Side-chain recognition between a nanobody and a DUF1488 protein

Target, a DUF1488 domain-containing protein: MKSIEFPAGTPRYCAADLTLTCTASVDGTYACYAVTAEALEEHFGARSWRQEDLLQAMETHRGTIEDMARSLFKLTDSHDIVLRSGHFRFGM

Starting nanobody: QLQLVESGGGLVQAGGSMRLSCAASGTISDYIVGWHRQAPGKQRELVAKIVGGRIGYDDSVKGRFTISRDNTKNTVYLQMNSLKVEDTAVYYCAALHLRDPDDDYWGQGTQVTVSS

Folding the sequences together gives this model.
Amino acid sequence: MKSIEFPAGTPRYCAADLTLTCTASVDGTYACYAVTAEALEEHFGARSWRQEDLLQAMETHRGTIEDMARSLFKLTDSHDIVLRSGHFRFGM
Amino acid sequence: QLQLVESGGGLVQAGGSMRLSCAASGTISDYIVGWHRQAPGKQRELVAKIVGGRIGYDDSVKGRFTISRDNTKNTVYLQMNSLKVEDTAVYYCAALHLRDPDDDYWGQGTQVTVSS
Repeated sequence: MKSIEFPAGTPRYCAADLTLTCTASVDGTYACYAVTAEALEEHFGARSWRQEDLLQAMETHRGTIEDMARSLFKLTDSHDIVLRSGHFRFGM
Repeated sequence: QLQLVESGGGLVQAGGSMRLSCAASGTISDYIVGWHRQAPGKQRELVAKIVGGRIGYDDSVKGRFTISRDNTKNTVYLQMNSLKVEDTAVYYCAALHLRDPDDDYWGQGTQVTVSS
């Protein structure tokens, strides 16, 4: 079973990609995941795609977002994943 | 193109049990797979989902329904126990690929009818 951890920290905003990026650790090795602005707006209540609104949505729903990131890290061999709106379309 | 075929639906008395199967045309280990249902006059709703070892249930079925997956048979199951008339619906299997989740795949549905 992979050991997946999510250190506390402020996500990094990337205006060019319209994402928030967070660090993670997979079996003690550096990893990261990004969450798209579209996903934060459609599923997590971001009021706009401005950095402040994306960060607020991410922080309010961080547990749910981390749960999906954990699933992708567990099921893929990638240490650099992107969570898009489609990943949350089935809910929960 | 992944194809999904549901089976196992039919008529059952309230309090009874039924198992639905969703057979996939290919490997499903890297998909999010969910069972959805649509009752007459209602919107389609997620009932249960499985992604890797993580499972989620709608509160209305928690404790009564169990989702499971057999990757060697490319099949996902929904075991439905303690069925209620309110569980009457067409049940759909759906999947989306973790690397390309903007495309989803749906089965044609299987009718489950729970009689009192």

All structures and outcomes described here are computed predictions, untested by experiment.

Trial 1. The binder edit S to A at position 29 (numbered sequentially along each chain) gave no predicted change in affinity. Either side chain only grazed target L75, so the hydroxyl seemed dispensable. The starting design remained the template, the best design so far.

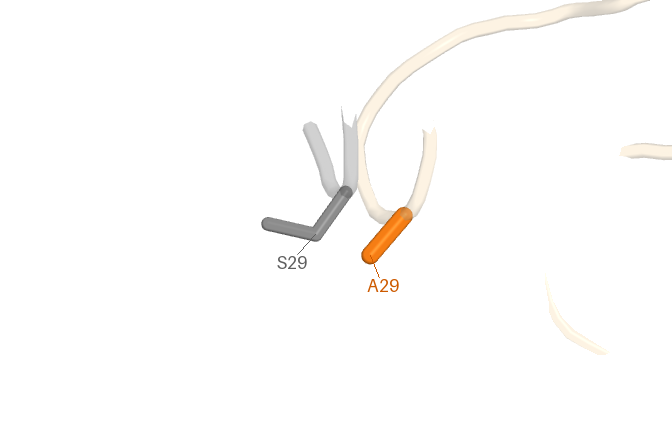
S to A at position 29, old side chain gray and new orange, with no target residue (blue in other close-ups) near enough to draw. These views use one predicted model apiece and draw its polar contacts as dashes; the text follows the consensus of the predictions, so the two can differ.

Trial 2. The binder with D to N at position 30, G to V at 52 and L to M at 98 was expected to bind more avidly than the template. V52 packed against target S71, K74 and L75 and made a backbone hydrogen bond to S71, where glycine had only brushed L75. M98 kept leucine's contacts with target L72 and L75 and its backbone hydrogen bond to H87, adding packing against M68, S71 and H87. N30 grazed target L75. Fuller nonpolar coverage of the helix plausibly helped, though no edit was isolated. All three were carried forward.

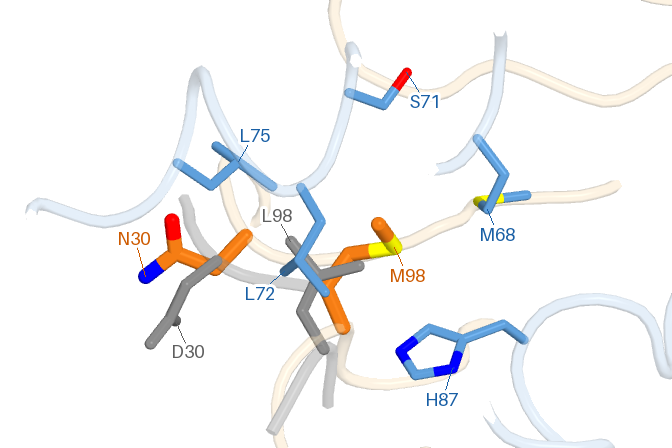
L to M at position 98 and D to N at 30, with target M68, S71, L72, L75 and H87.

Trial 3. D to R at position 103 was modelled as probably neutral. Both residues lay at the fringe of target R89, perhaps too remote for the charge reversal to matter. The edit was not kept.

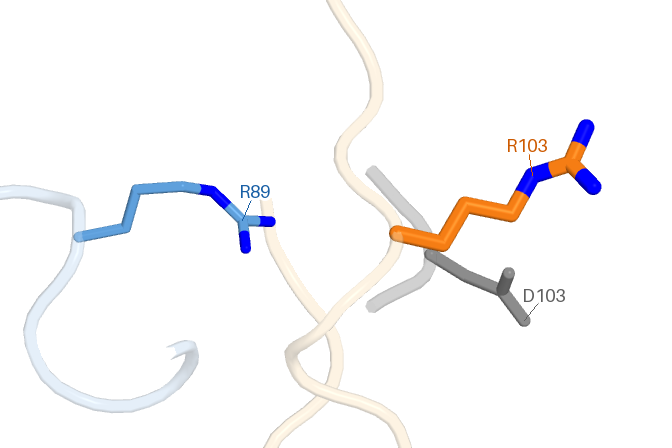
D to R at position 103, with target R89.

Trial 4. P to N at position 101 was expected to weaken the complex greatly. Proline had rested against target G86 and H87, with a backbone hydrogen bond to R89, whereas the variant could not be placed reliably. The ring probably supplied both a packing surface and a restraint on the binder's CDR3 loop.

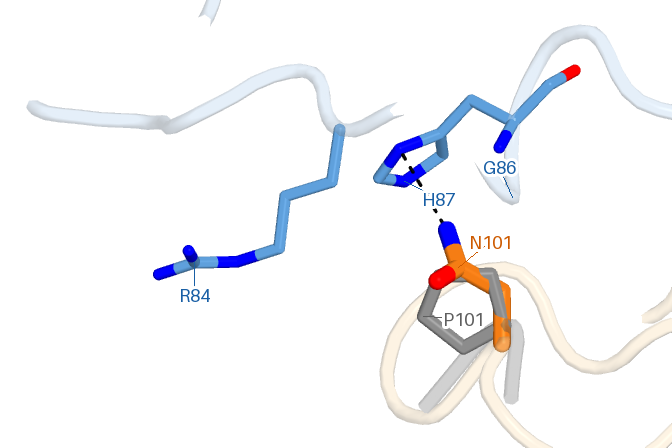
P to N at position 101, with target R84, G86 and H87.

Trial 5. Compared with the template, the binder carrying V to N at position 52, M to L at 98 and D to E at 104 showed a predicted loss of affinity. The binder shifted, position 52 lost its helix packing, and L98 packed only against target L75. New polar links, from N52 to the backbone of target L75 and from E104 to target R89, apparently did not compensate.

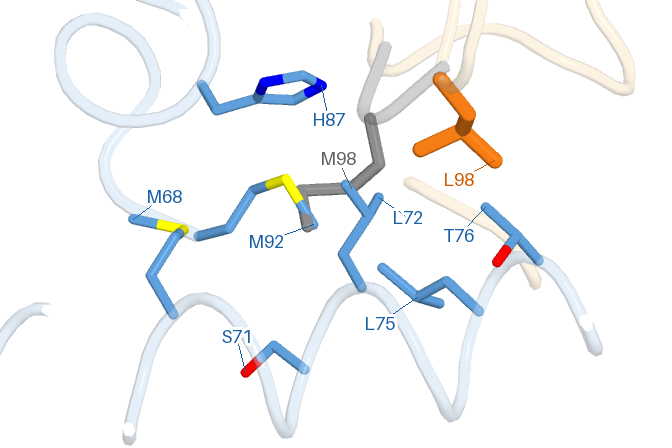
M to L at position 98, with target residues including M68, S71, L72, L75 and H87.

Trial 6. The variant with V to Q at position 52, L to Y at 96 and D to E at 102 gave a large computed loss in affinity. No dependable binding arrangement emerged. V52 had covered the target helix and L96 had met target R89 and F90, so larger, more polar replacements may have fitted poorly.

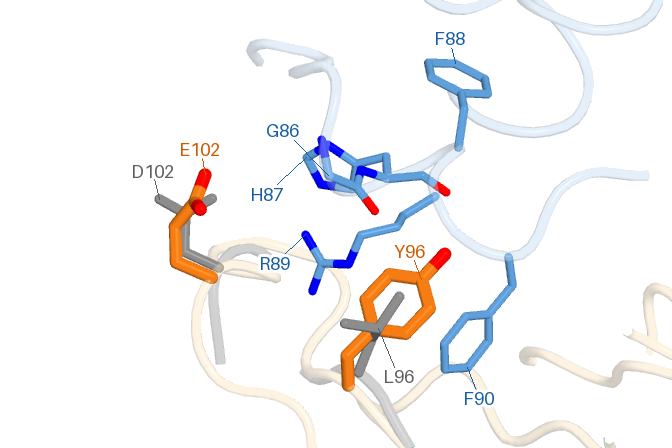
L to Y at position 96 and D to E at 102, overlaid on the template's pose, with target G86 through F90.

Trial 7. The binder with V to M at position 51, M to F at 98 and D to Q at 102 was predicted to bind far less avidly than the template. Its placement was uncertain. A rigid ring may not follow flexible methionine between target M68, L72 and H87, although added bulk at binder position 51, beside target S71, could also have been responsible.

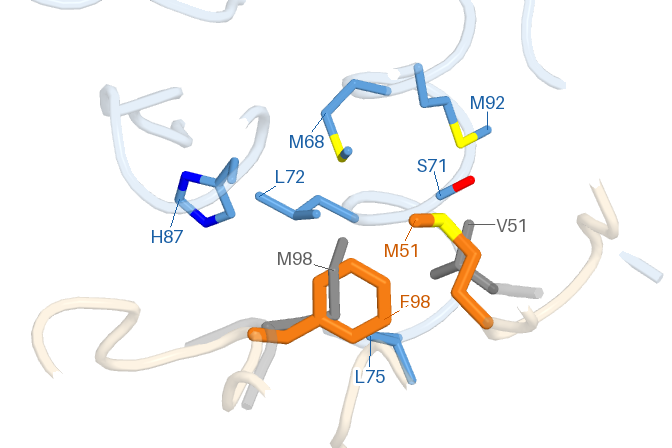
M to F at position 98 and V to M at 51, with target M68, S71, L72, L75, H87 and M92.

Trial 8. V to E at position 52, R to P at 54 and D to Q at 103 made what was predicted to be a much worse binder. E52 still met target K74 and L75 but lost the packing and backbone hydrogen bond to S71. P54 gave up arginine's packing and salt bridge with target D67, and may also have distorted the binder's CDR2 loop.

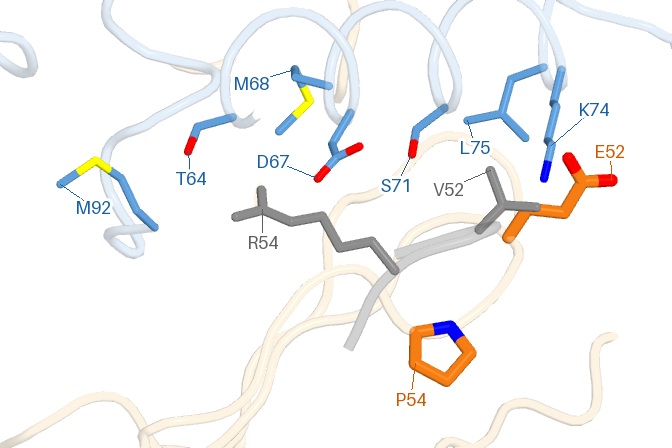
V to E at position 52 and R to P at 54, with target residues including D67, S71, K74 and L75.

Trial 9. Together, I to P at position 32, A to K at 95 and D to L at 102 were expected to weaken the complex severely. The variant found no convincing position. Losing I32's contacts with target M68, H87 and F90, or introducing a charge near F90, could explain this.

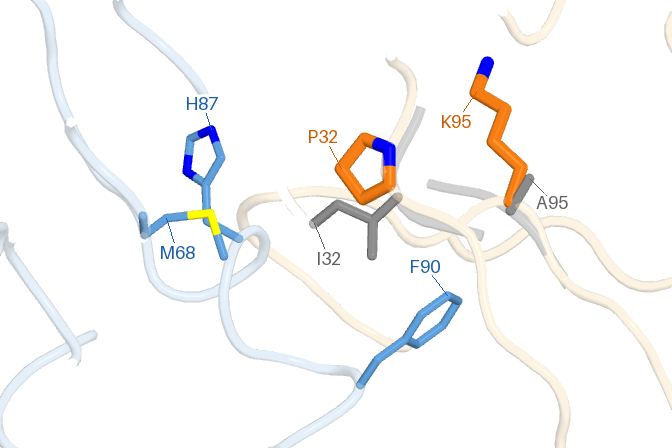
I to P at position 32 and A to K at 95, overlaid on the template's pose, with target M68, H87 and F90.

Trial 10. Relative to the template, the binder carrying S to I at position 29 and M to L at 98 showed a modelled loss of affinity. Position 29 stayed peripheral, while L98 lost methionine's packing against target M68, S71 and H87. Binder I32 also lost contact with H87. Leucine's shorter reach was the likelier cause, though it was not tested alone.

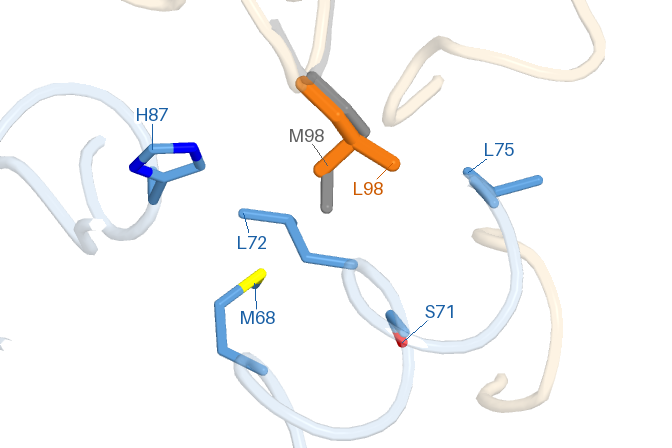
M to L at position 98, with target M68, S71, L72, L75 and H87.

Trial 11. The variant with G to I at position 53, P to K at 101 and D to E at 103 gave a steep predicted loss in affinity. Its contacts could not be assigned reliably. G53 and D103 had been marginal to the interface, so trial 4 pointed to the missing proline as the leading suspect.

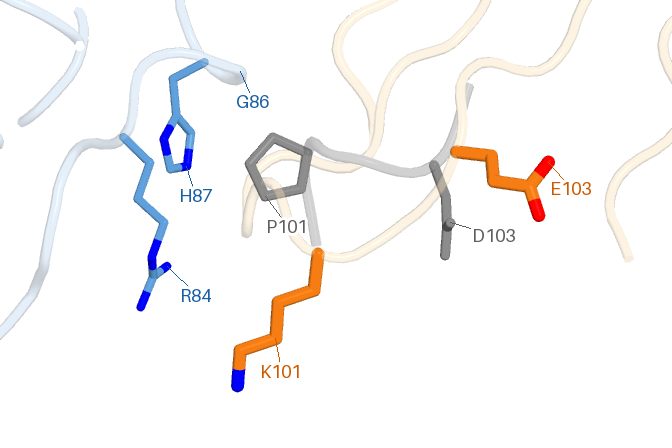
P to K at position 101 and D to E at 103, overlaid on the template's pose, with target R84, G86 and H87.

Trial 12. The binder with G to K at position 34, G to K at 56 and Y to R at 57 was expected to bind much less avidly than the template. No well-defined complex resulted. The original residues had skirted target F90 and M92, nonpolar groups probably ill suited to long, positively charged neighbours.

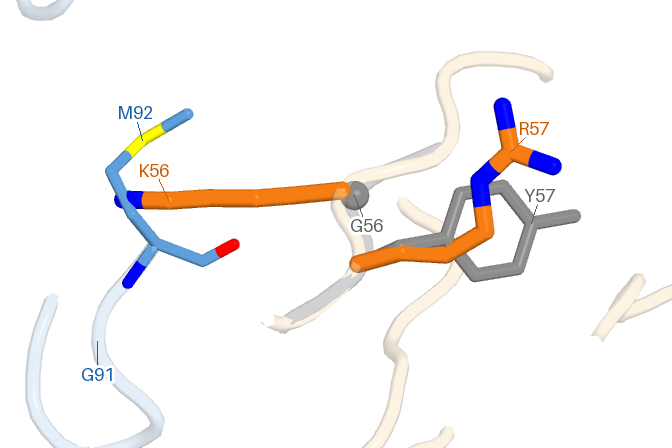
G to K at position 56 and Y to R at 57, overlaid on the template's pose, with target G91 and M92.

Trial 13. K to R at position 49, A to G at 95 and P to A at 101 yielded a far worse binder in the prediction. Its orientation was unresolved. K49 had hydrogen-bonded to the backbone of target G91 and lain against M92, but the simultaneous loss of P101 obscured its importance.

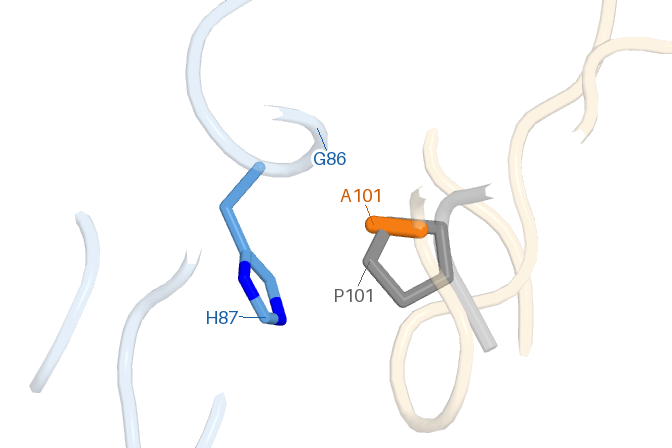
P to A at position 101, with target G86 and H87.

Trial 14. R to L at position 54 was expected to strengthen the complex. Leucine surrendered the salt bridge to target D67, still packed against that residue, and reached M68. Nonpolar contact may have been worth more than an ion pair competing with water, even though binder I32 and V51 lost contact with target H87 and S71, respectively. This variant became the template.

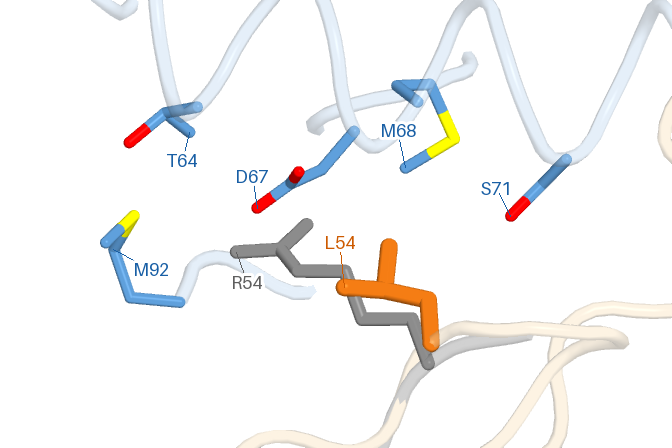
R to L at position 54, with target T64, D67, M68, S71 and M92.

Trial 15. Compared with the template, the binder carrying G to T at position 56 and L to I at 96 showed a predicted gain in affinity. T56 packed against target M92, which glycine had scarcely reached, and I96 kept leucine's partners, target R89 and F90. Binder I32 and V51 regained their lost contacts, and D102 added a backbone hydrogen bond to target R89. Either edit may have improved the fit, and both were carried forward.

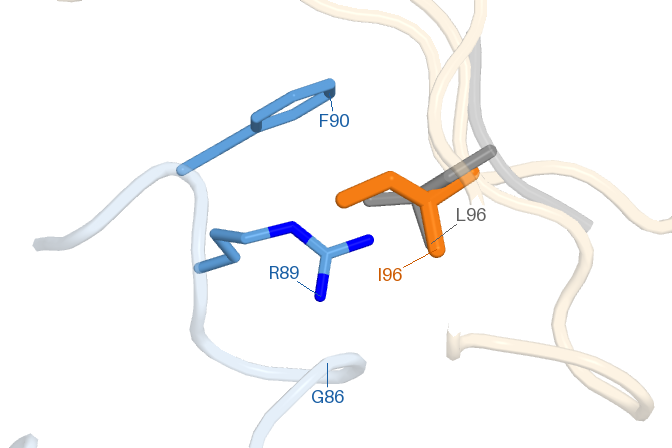
L to I at position 96, with target G86, R89 and F90.

Trial 16. The variant with N to Y at position 30 and A to I at 94 gave a large modelled loss in affinity. The positions kept their respective target partners, L75 and F90. New contacts formed around F90, but binder V51 lost its packing with target S71, and V52 lost its hydrogen bond to S71 and contact with K74. Extra bulk may have levered CDR2 away from the helix.

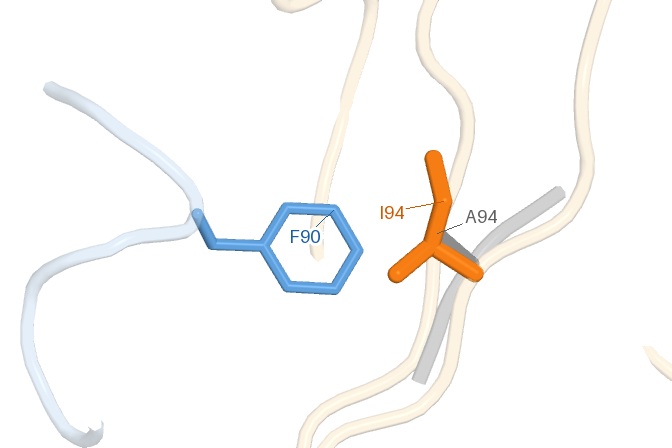
A to I at position 94, with target F90.

Trial 17. The binder with G to Q at position 53, I to Y at 96 and P to N at 101 was predicted to bind far less avidly than the template. It could not be positioned with confidence. N101 alone had been enough for such a loss in trial 4, so the other edits could not be judged.

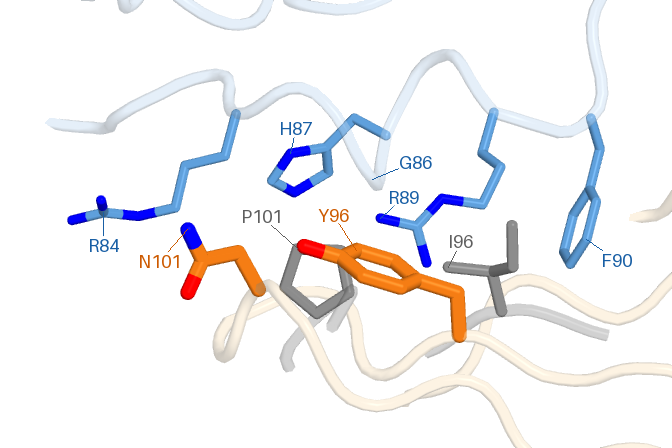
I to Y at position 96 and P to N at 101, with target R84, G86, H87, R89 and F90.

Trial 18. D to P at position 103 was computed to be probably neutral. In this template D103 made a backbone hydrogen bond to target R89, which proline only skimmed. That bond apparently contributed little, and the template stood.

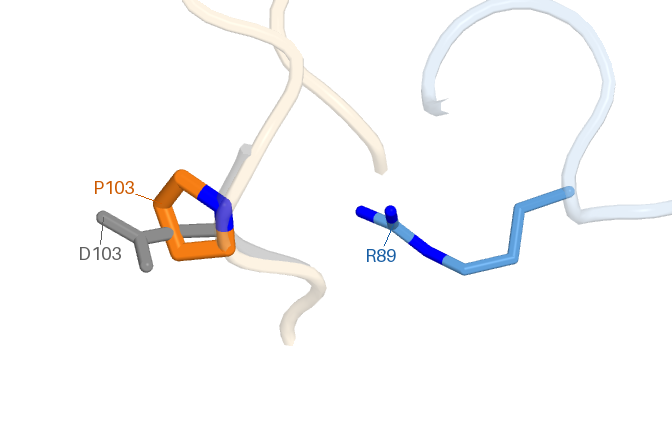
D to P at position 103, with target R89.

The best design was that of trial 15, carrying N30, V52, L54, T56, I96 and M98, and it was predicted to bind far better than the starting nanobody.

Final sequence: QLQLVESGGGLVQAGGSMRLSCAASGTISNYIVGWHRQAPGKQRELVAKIVVGLITYDDSVKGRFTISRDNTKNTVYLQMNSLKVEDTAVYYCAAIHMRDPDDDYWGQGTQVTVSS

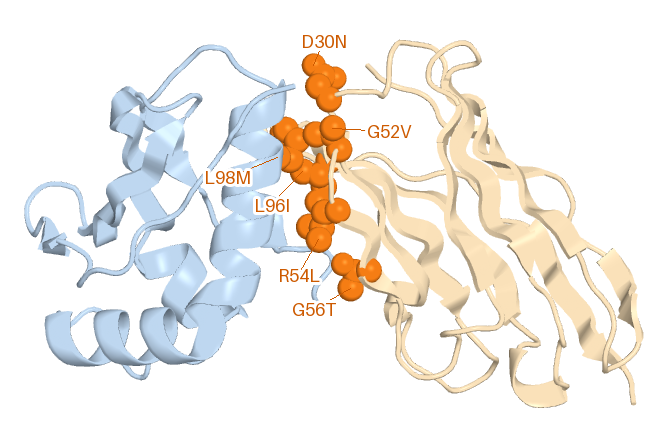
The final complex, target pale blue and binder pale orange, with side chains that differ from the start as orange spheres.

The predictions favored nonpolar coverage of the target helix from D67 to L75, supplied by a compact branched V52, an aliphatic L54 and a long, flexible M98. Around target F90 the favored binder placed I32, H36, L46, a small A94 and an aliphatic I96, with K49 bonding to the backbone of target G91 and a modest T56 meeting M92. Binder P101 appeared necessary against target G86 and H87, and the acidic stretch after it engaged R89. Binder positions 29 and 103 tolerated the single edits tried.

The predictions disfavored replacing P101. Less certainly, because the edits came in groups, they also disfavored polar residues at binder position 52, leucine or phenylalanine at 98, tyrosine at 96, proline at 32 or 54, added bulk at 30 or 94, and new positive charges near target F90 and M92.